# Designing a minibinder against a putative arsenate reductase

A tryptophan on a β-strand is the landmark of this site on a putative arsenate reductase from Actinomycetes. Beside it lies a hydrophobic helical surface with charged residues around its rim. The binder is a 92-residue helical miniprotein that meets the site mainly through helices 1 and 4. None of these binders was made or assayed, so structures and outcomes alike are predictions.

Target sequence: MSTRPSVLFVCVKNGGKSQMAAALMRQRHGDAVDVYSAGTHPGDKLNTQSVASLEEVGASVTGEHPKPIDPALLDSVQRVIILGDEAHIDQPGSAQVDRWITDEPSTRGIEGARAHGSDPR

Starting binder: DFAELYAMILKSMLKNAKGLSKEDKKILREIIREVEKDPSKITEKNYEQALYIFEKQYSDEDKTWRIIFLEMLEVLFEAIKKRAKKKKKKKN

Computed backbone of the complex, before any changes:
């Protein structure tokens, strides 16, 4: 029997990026994919700008709140997608873990120039 | 914001590329740069190029997950376009 696709989006605070990714996927695929989100160090509340952006496209975060990673979820979901370069999962469980990065040096530079500088993004 | 997520997916395609040609990588870098510089200028052509590159890179991926990730790109692109249209109306 085929298993429903399932994904956990993880960022640091679970108030912005992971909530946005989850809400958008839920809006499009919520009847076919189990979608979750969590933070490695959850904040106090959802990011107000992120919520406003989601409302513009009709995506809902009703009932959502920043929350920590449930270890049982790491063992049950098919994929974990870590959003950004800062969040880390010490014990990833059985899920396939991918990362959507924020810094890719090859996209920052002018061709042949030292455009990277000492300042990170 | 939506442009940030869109760019993050594309950057991950670029970083994890195993079979992309030098030309495909160059195209992907240009799309990423344009999205980050000014998302309001992203085009249907840029989106179609990104989809074409995605399909080549992940041809061996499970069909269900390919569809899910392709539609994530679509949702983000549509959201970026919608934001750009709304912003233009407010200016004028």
């Amino acid at each position: 029997m085929s298993t429903r696709p399932s994904v956990l989006f993880v960022c640091v605070k679970n108030g912005g990026k992971s909530q946005m990714a989850a809400a958008l996927m839920r809006q499009r695929h919520g009847d076919a994919v189990d979608v979750y989100s969590a933070g490695t160090h959850p904040g106090d509340k959802l990011n107000t700008q992120s919520v406003a952006s989601l409302e513009e496209v009709g995506a809902s975060v009703t009932g959502e709140h920043p929350k920590p990673i449930d270890p049982a979820l790491l063992d049950s979901v098919q994929r974990v997608i870590i959003l950004g370069d800062e969040a880390h999962i010490d014990q990833p469980g059985s899920a396939q873990v991918d990362r959507w990065i924020t810094d890719e040096p090859s996209t920052r530079g002018i061709e042949g120039a030292r455009a990277h500088g000492s300042d990170p993004r | 914001d939506f442009a940030e997520l869109y760019a993050m997916i594309l950057k991950s395609m670029l970083k994890n590329a195993k079979g992309l040609s030098k030309e495909d990588k160059k195209i992907l870098r240009e799309i990423i740069r344009e999205v980050e510089k000014d998302p309001s200028k992203i085009t249907e052509k840029n989106y179609e190029q990104a989809l074409y590159i995605f399909e080549k890179q992940y041809s061996d991926e499970d069909k269900t997950w390919r569809i899910i990730f392709l539609e994530m790109l679509e949702v983000l692109f549509e959201a970026i376009k919608k934001r750009a249209k709304k912003k233009k109306k407010k200016k004028n």

Every mutation is in the binder. Each variant is built on the running best, initially the starting binder, and compared with it.

Variant 1. Asp1 to Thr scores below the running best. Both side chains only graze target Met20 from the binder's N-terminus, so the contacts do not explain the drop.

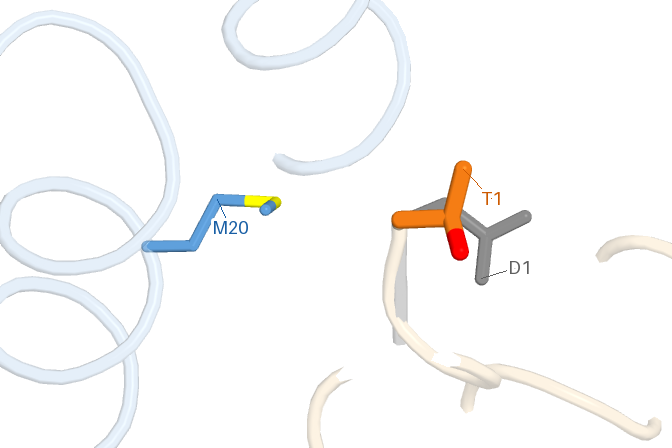
Asp1 to Thr beside target Met20, with the old side chain in gray, the new one in orange and the target in blue. Each close-up shows one of several predicted models, with close polar atoms joined by dashes; only those that persist from model to model count as bonds in the text.

Variant 2. Leu14 to Met, Thr64 to Asn and Glu74 to Leu are together predicted to be harmful. Position 14 loses its packing against target Glu104, and position 64 its slight contact with target Pro5. Leu74 still lies against target Arg28 but cannot replace the glutamate's salt bridge. Binder Ser12 also loses a hydrogen bond to the target backbone, leaving several possible causes.

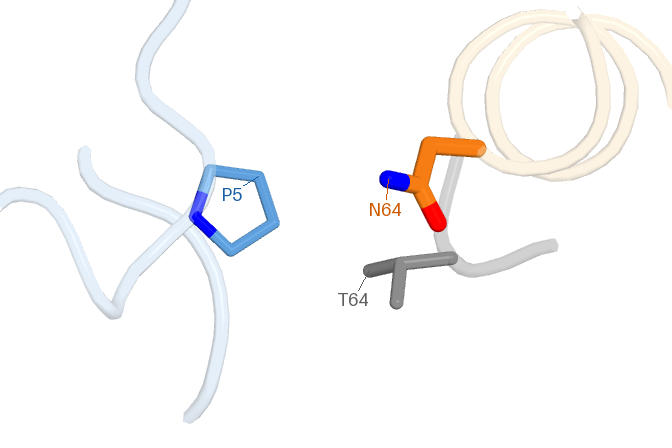
Thr64 to Asn, shown with target Pro5.

Variant 3. Leu5 to Asp, Glu71 to Lys and Ala79 to Lys score far below the running best. The binder can no longer be placed reliably, so only the old contacts offer clues. Leu5 rests on target Met20 and Ala21, where a carboxylate would probably be costly to bury. Glu71 pairs with target Arg28, which a lysine would be expected to repel, and Ala79 sits near hydrophobic target Val57.

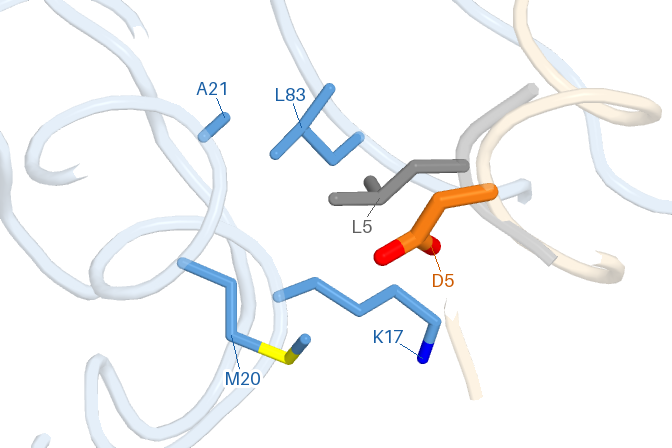
Leu5 to Asp, superimposed on the earlier design's pose, with target Lys17, Met20, Ala21 and Leu83.

Variant 4. Ser12 to Glu is predicted to be harmful. From helix 1, the serine hydrogen-bonds to the backbone of target Arg99 and Ile101, on either side of Trp100. Glutamate keeps the tryptophan contact but makes neither bond, and neighbouring binder Lys11 loses its bond to the backbone of target Thr102. A small hydroxyl seems to suit this close approach to the strand.

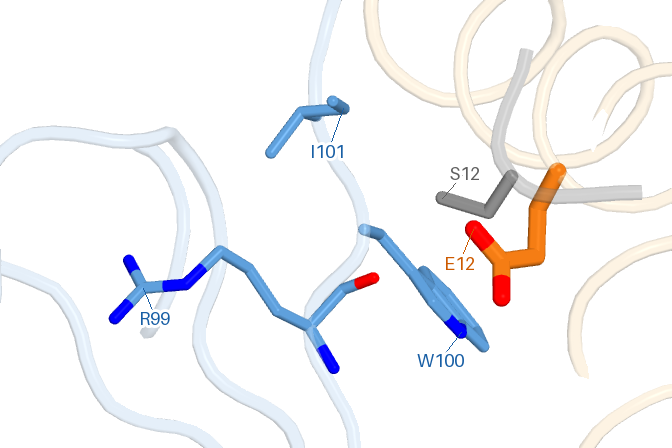
Ser12 to Glu, with target Arg99, Trp100 and Ile101.

Variant 5. With Lys11 to Glu, Arg29 to Asp and Lys82 to His, the design scores below the running best. Glu11 gives up the backbone bond to target Thr102 and brings a negative charge near target Asp103. On helix 2, Asp29 loses hold of target Ser106 and Thr107, while on helix 4, His82 drops the bond to the backbone of target Glu56. Any of these could contribute.

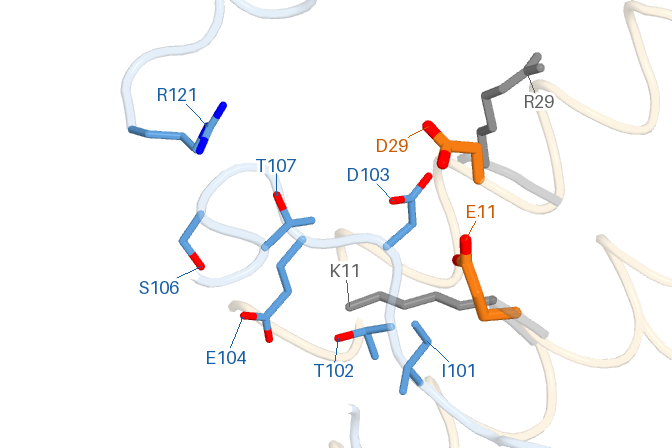
Lys11 to Glu and Arg29 to Asp, with target residues including Thr102, Asp103, Ser106 and Thr107.

Variant 6. The combination of Asp1 to Phe, Phe69 to Glu and Arg83 to His is predicted to be harmful. Phe1 gains packing around target Met20. Glu69 forms a salt bridge with target Arg79, but loses the ring's contact with Ile81 and approaches the like charge of Asp98. His83 keeps only a hydrogen bond to target Glu56. Placing a charge in a partly hydrophobic spot may outweigh the gains, though no mutation is isolated.

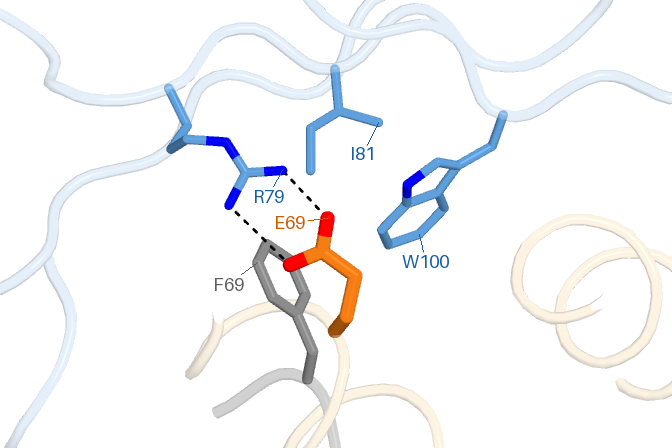
Phe69 to Glu among target Arg79, Ile81 and Trp100.

Variant 7. Ile9 to Val, Val75 to Ala and Arg83 to Gln score level with the running best and are not kept. Val9 still touches target Trp100, Ala75 loses target Leu24, and Gln83 hydrogen-bonds to target Ser53 and Glu56 without the old salt bridge. New hydrogen bonds from binder Thr64 and Trp65 may offset the losses.

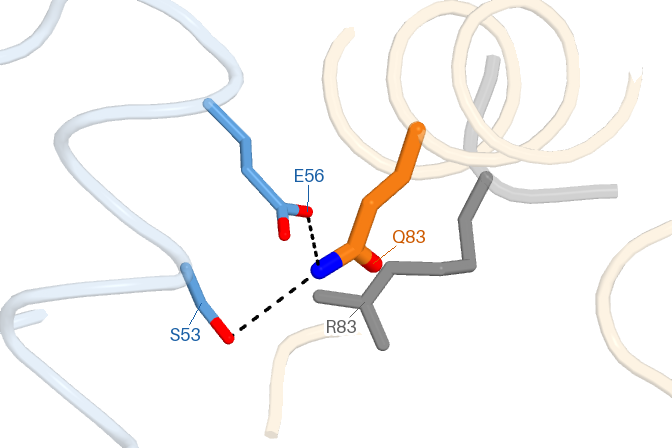
Arg83 to Gln, with target Ser53 and Glu56.

Variant 8. Asp1 to Ser, Glu71 to Met and Glu78 to Asp score above the running best, and all three are carried forward. On helix 4, Met71 gives up a salt bridge to target Arg28 and a hydrogen bond to His29, and lies against target Met25 and His29. Asp78, two turns along, now pairs with that arginine, while Ser1 still only brushes target Met20. The helix plausibly benefits from adding hydrophobic contact while keeping the arginine paired, but the credit cannot be divided.

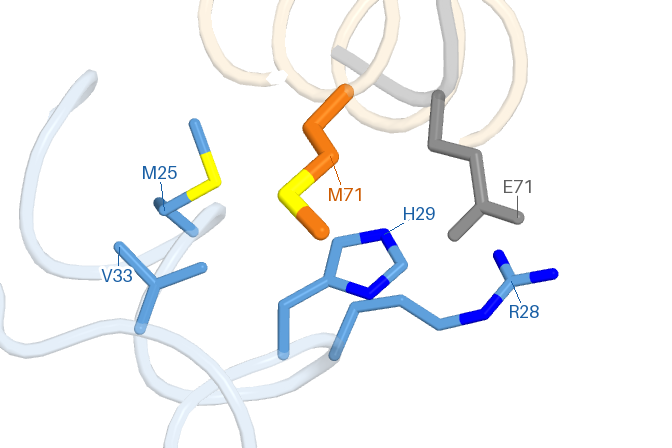
Glu71 to Met, with target Met25, Arg28, His29 and Val33.

Variant 9. Phe2 to Thr, Leu5 to Trp and Met72 to Trp are predicted to be very harmful, leaving no dependable model of the complex. In the running best, Phe2 covers target Met20, Leu24, Leu54 and Val57, Leu5 meets target Lys17 and Met20, and Met72 fits among target Phe9, Ala21, Met25 and Trp100. Threonine probably underfills the first patch, and the tryptophans may crowd the others.

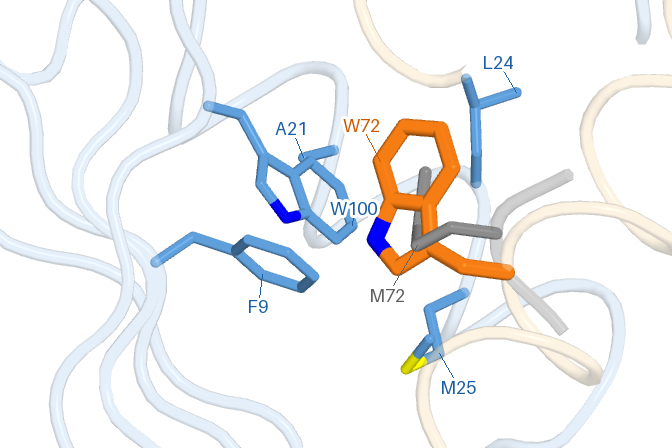
Met72 to Trp, with target Phe9, Ala21, Leu24, Met25 and Trp100.

Variant 10. Glu4 to Lys, Lys11 to Arg and Val75 to Arg are predicted to be harmless, but bring no gain and are left behind. Position 4 has no stable contact before or after. Arg11 trades the bond to target Thr102 for packing against Ile101 and Asp103. Arg75 hydrogen-bonds to target Gln27 and the Leu24 backbone, perhaps balancing its closeness to the positive charge of target Arg28.

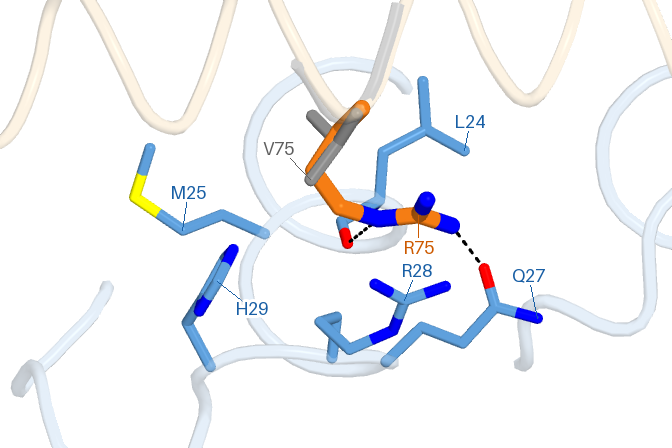
Val75 to Arg, with target Leu24, Met25, Gln27, Arg28 and His29.

Variant 11. Lys86 to Asp scores about the same as the running best, which stays. The lysine's packing and backbone hydrogen bond at target Glu56 dwindle to a glancing contact, suggesting that this link near the end of helix 4 contributes little.

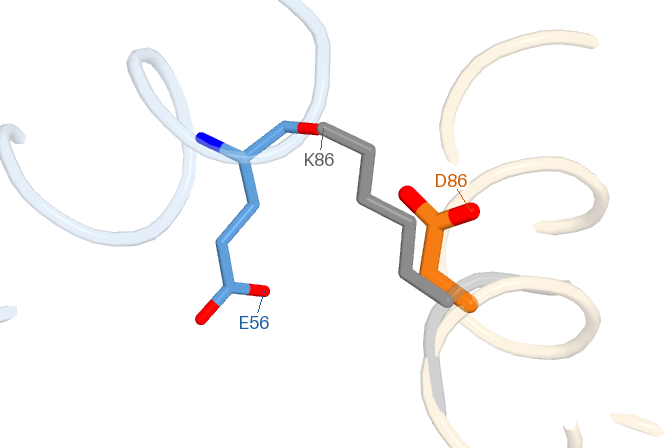
Lys86 to Asp beside target Glu56.

Variant 12. Together, Glu4 to Gln, Ser12 to Leu and Glu74 to Leu score below the running best. Position 4 remains without a lasting partner. Leu12 touches target Trp100 but loses the bond to the Ile101 backbone, and Leu74 loses both the salt bridge to target Arg28 and the hydrogen bond to His29. As in variants 2 and 4, packing alone appears a poor substitute for these polar contacts.

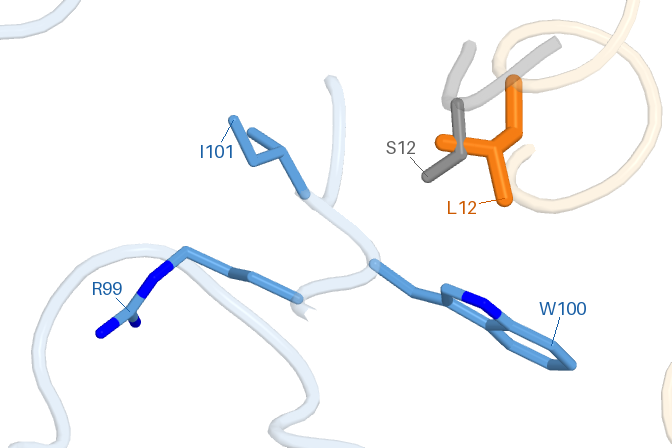
Ser12 to Leu, with target Arg99, Trp100 and Ile101.

Variant 13. Met8 to Pro, Lys11 to Ser and Asp78 to Val score far below the running best, and the binder's placement becomes uncertain. Met8 normally sits against target Leu83, Trp100, Ile101 and Thr102. Proline would remove much of that packing and probably distort helix 1. The other mutations replace the partners of target Thr102 and Arg28, so proline may not be solely responsible.

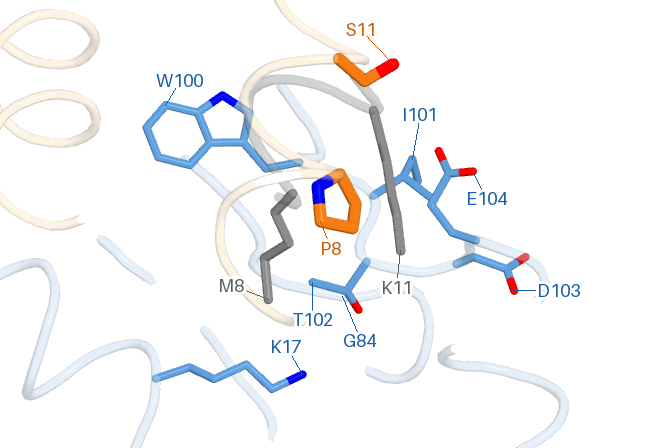
Met8 to Pro and Lys11 to Ser, with target Lys17, Gly84 and Trp100 through Glu104.

Variant 14. Trp65 to Arg is predicted to be helpful and joins the running best. Early in helix 4, the tryptophan lies against target Arg79 and Asp98 and hydrogen-bonds to the latter. Arginine keeps both packing contacts and makes a salt bridge with Asp98, which apparently outweighs having target Arg79 nearby. Changes on helix 1 may also help, as binder Leu5 reaches target Leu83 and binder Ser12 regains its bond to the target Arg99 backbone.

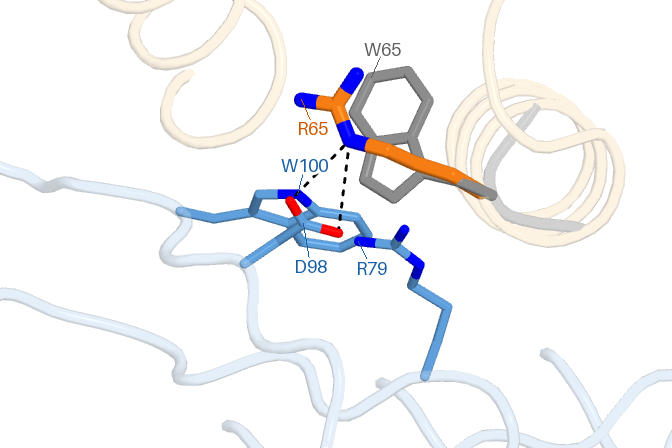
Trp65 to Arg, with target Arg79, Asp98 and Trp100.

Variant 15. Ile9 to Val, this time alone, is predicted to make little difference and is not kept. Both side chains rest on target Trp100, so isoleucine's extra carbon seems dispensable.

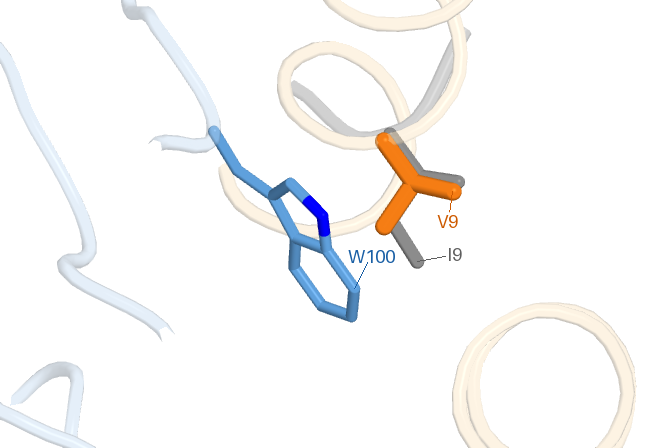
Ile9 to Val beside target Trp100.

Variant 16. Lys87 to Arg scores on a par with the running best, which again stays. The lysine has no stable target contact and the arginine only skims target Glu56, as expected for a peripheral position.

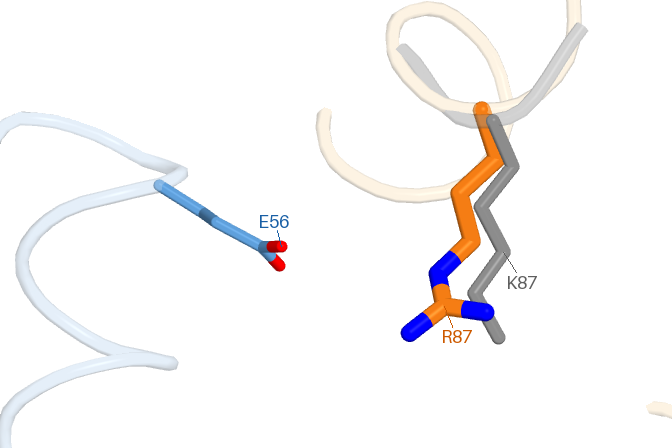
Lys87 to Arg, shown with target Glu56.

Variant 17. Lys11 to Arg, Ser12 to Asp and Asp62 to Tyr are predicted to be harmful. Positions 11 and 12 lose their hydrogen bonds to the target backbone, and Tyr62, in a loop, loses the salt bridge to target Arg79. Since Arg11 is tolerated in variant 10, the other two mutations are the likelier causes.

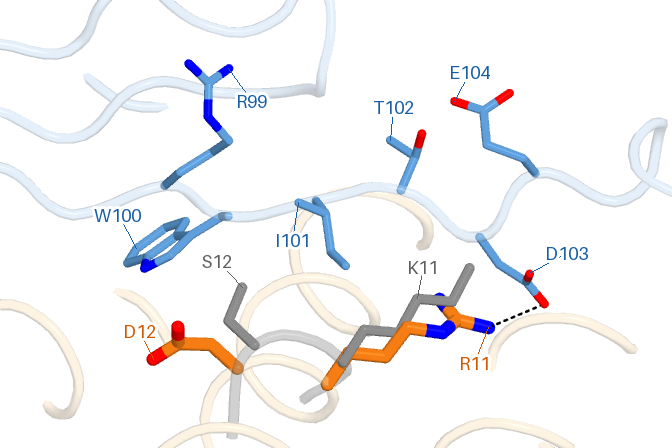
Lys11 to Arg and Ser12 to Asp, with target Arg99 through Glu104.

The best design overall is variant 14, which carries Asp1 to Ser, Trp65 to Arg, Glu71 to Met and Glu78 to Asp. It scores far above the starting binder, and its interface is predicted with confidence.

Final binder: SFAELYAMILKSMLKNAKGLSKEDKKILREIIREVEKDPSKITEKNYEQALYIFEKQYSDEDKTRRIIFLMMLEVLFDAIKKRAKKKKKKKN

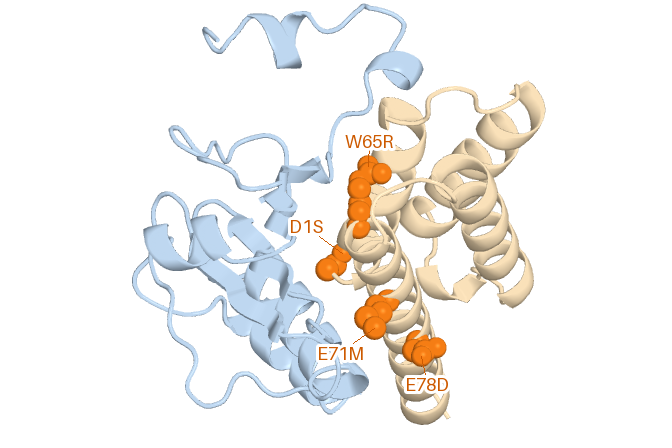
The final complex, with the target in pale blue, the binder in pale orange and the side chains that differ from the start as orange spheres.

Against this target, the predictions favor a hydrophobic centre of binder Phe2, Leu5, Met8 and Met72, covering the surface from target Val57 across Met20 and Leu24 to Trp100. Beside it they favor a small hydrogen-bonding residue, serine, at binder position 12, since every variant that replaces it scores lower. At the rim they favor binder Arg65 facing target Asp98, an acid at position 62 facing target Arg79, and acids at 74 and 78 around target Arg28, with binder Met71 against target Met25. Of these rim preferences, only Arg65 rests on a single mutation.

Binder positions 9, 75, 86 and 87 appear to tolerate the substitutions tried. The changes to avoid are charge, much greater bulk or proline in the hydrophobic centre, one of which appears in each of the steepest predicted losses, always alongside other mutations.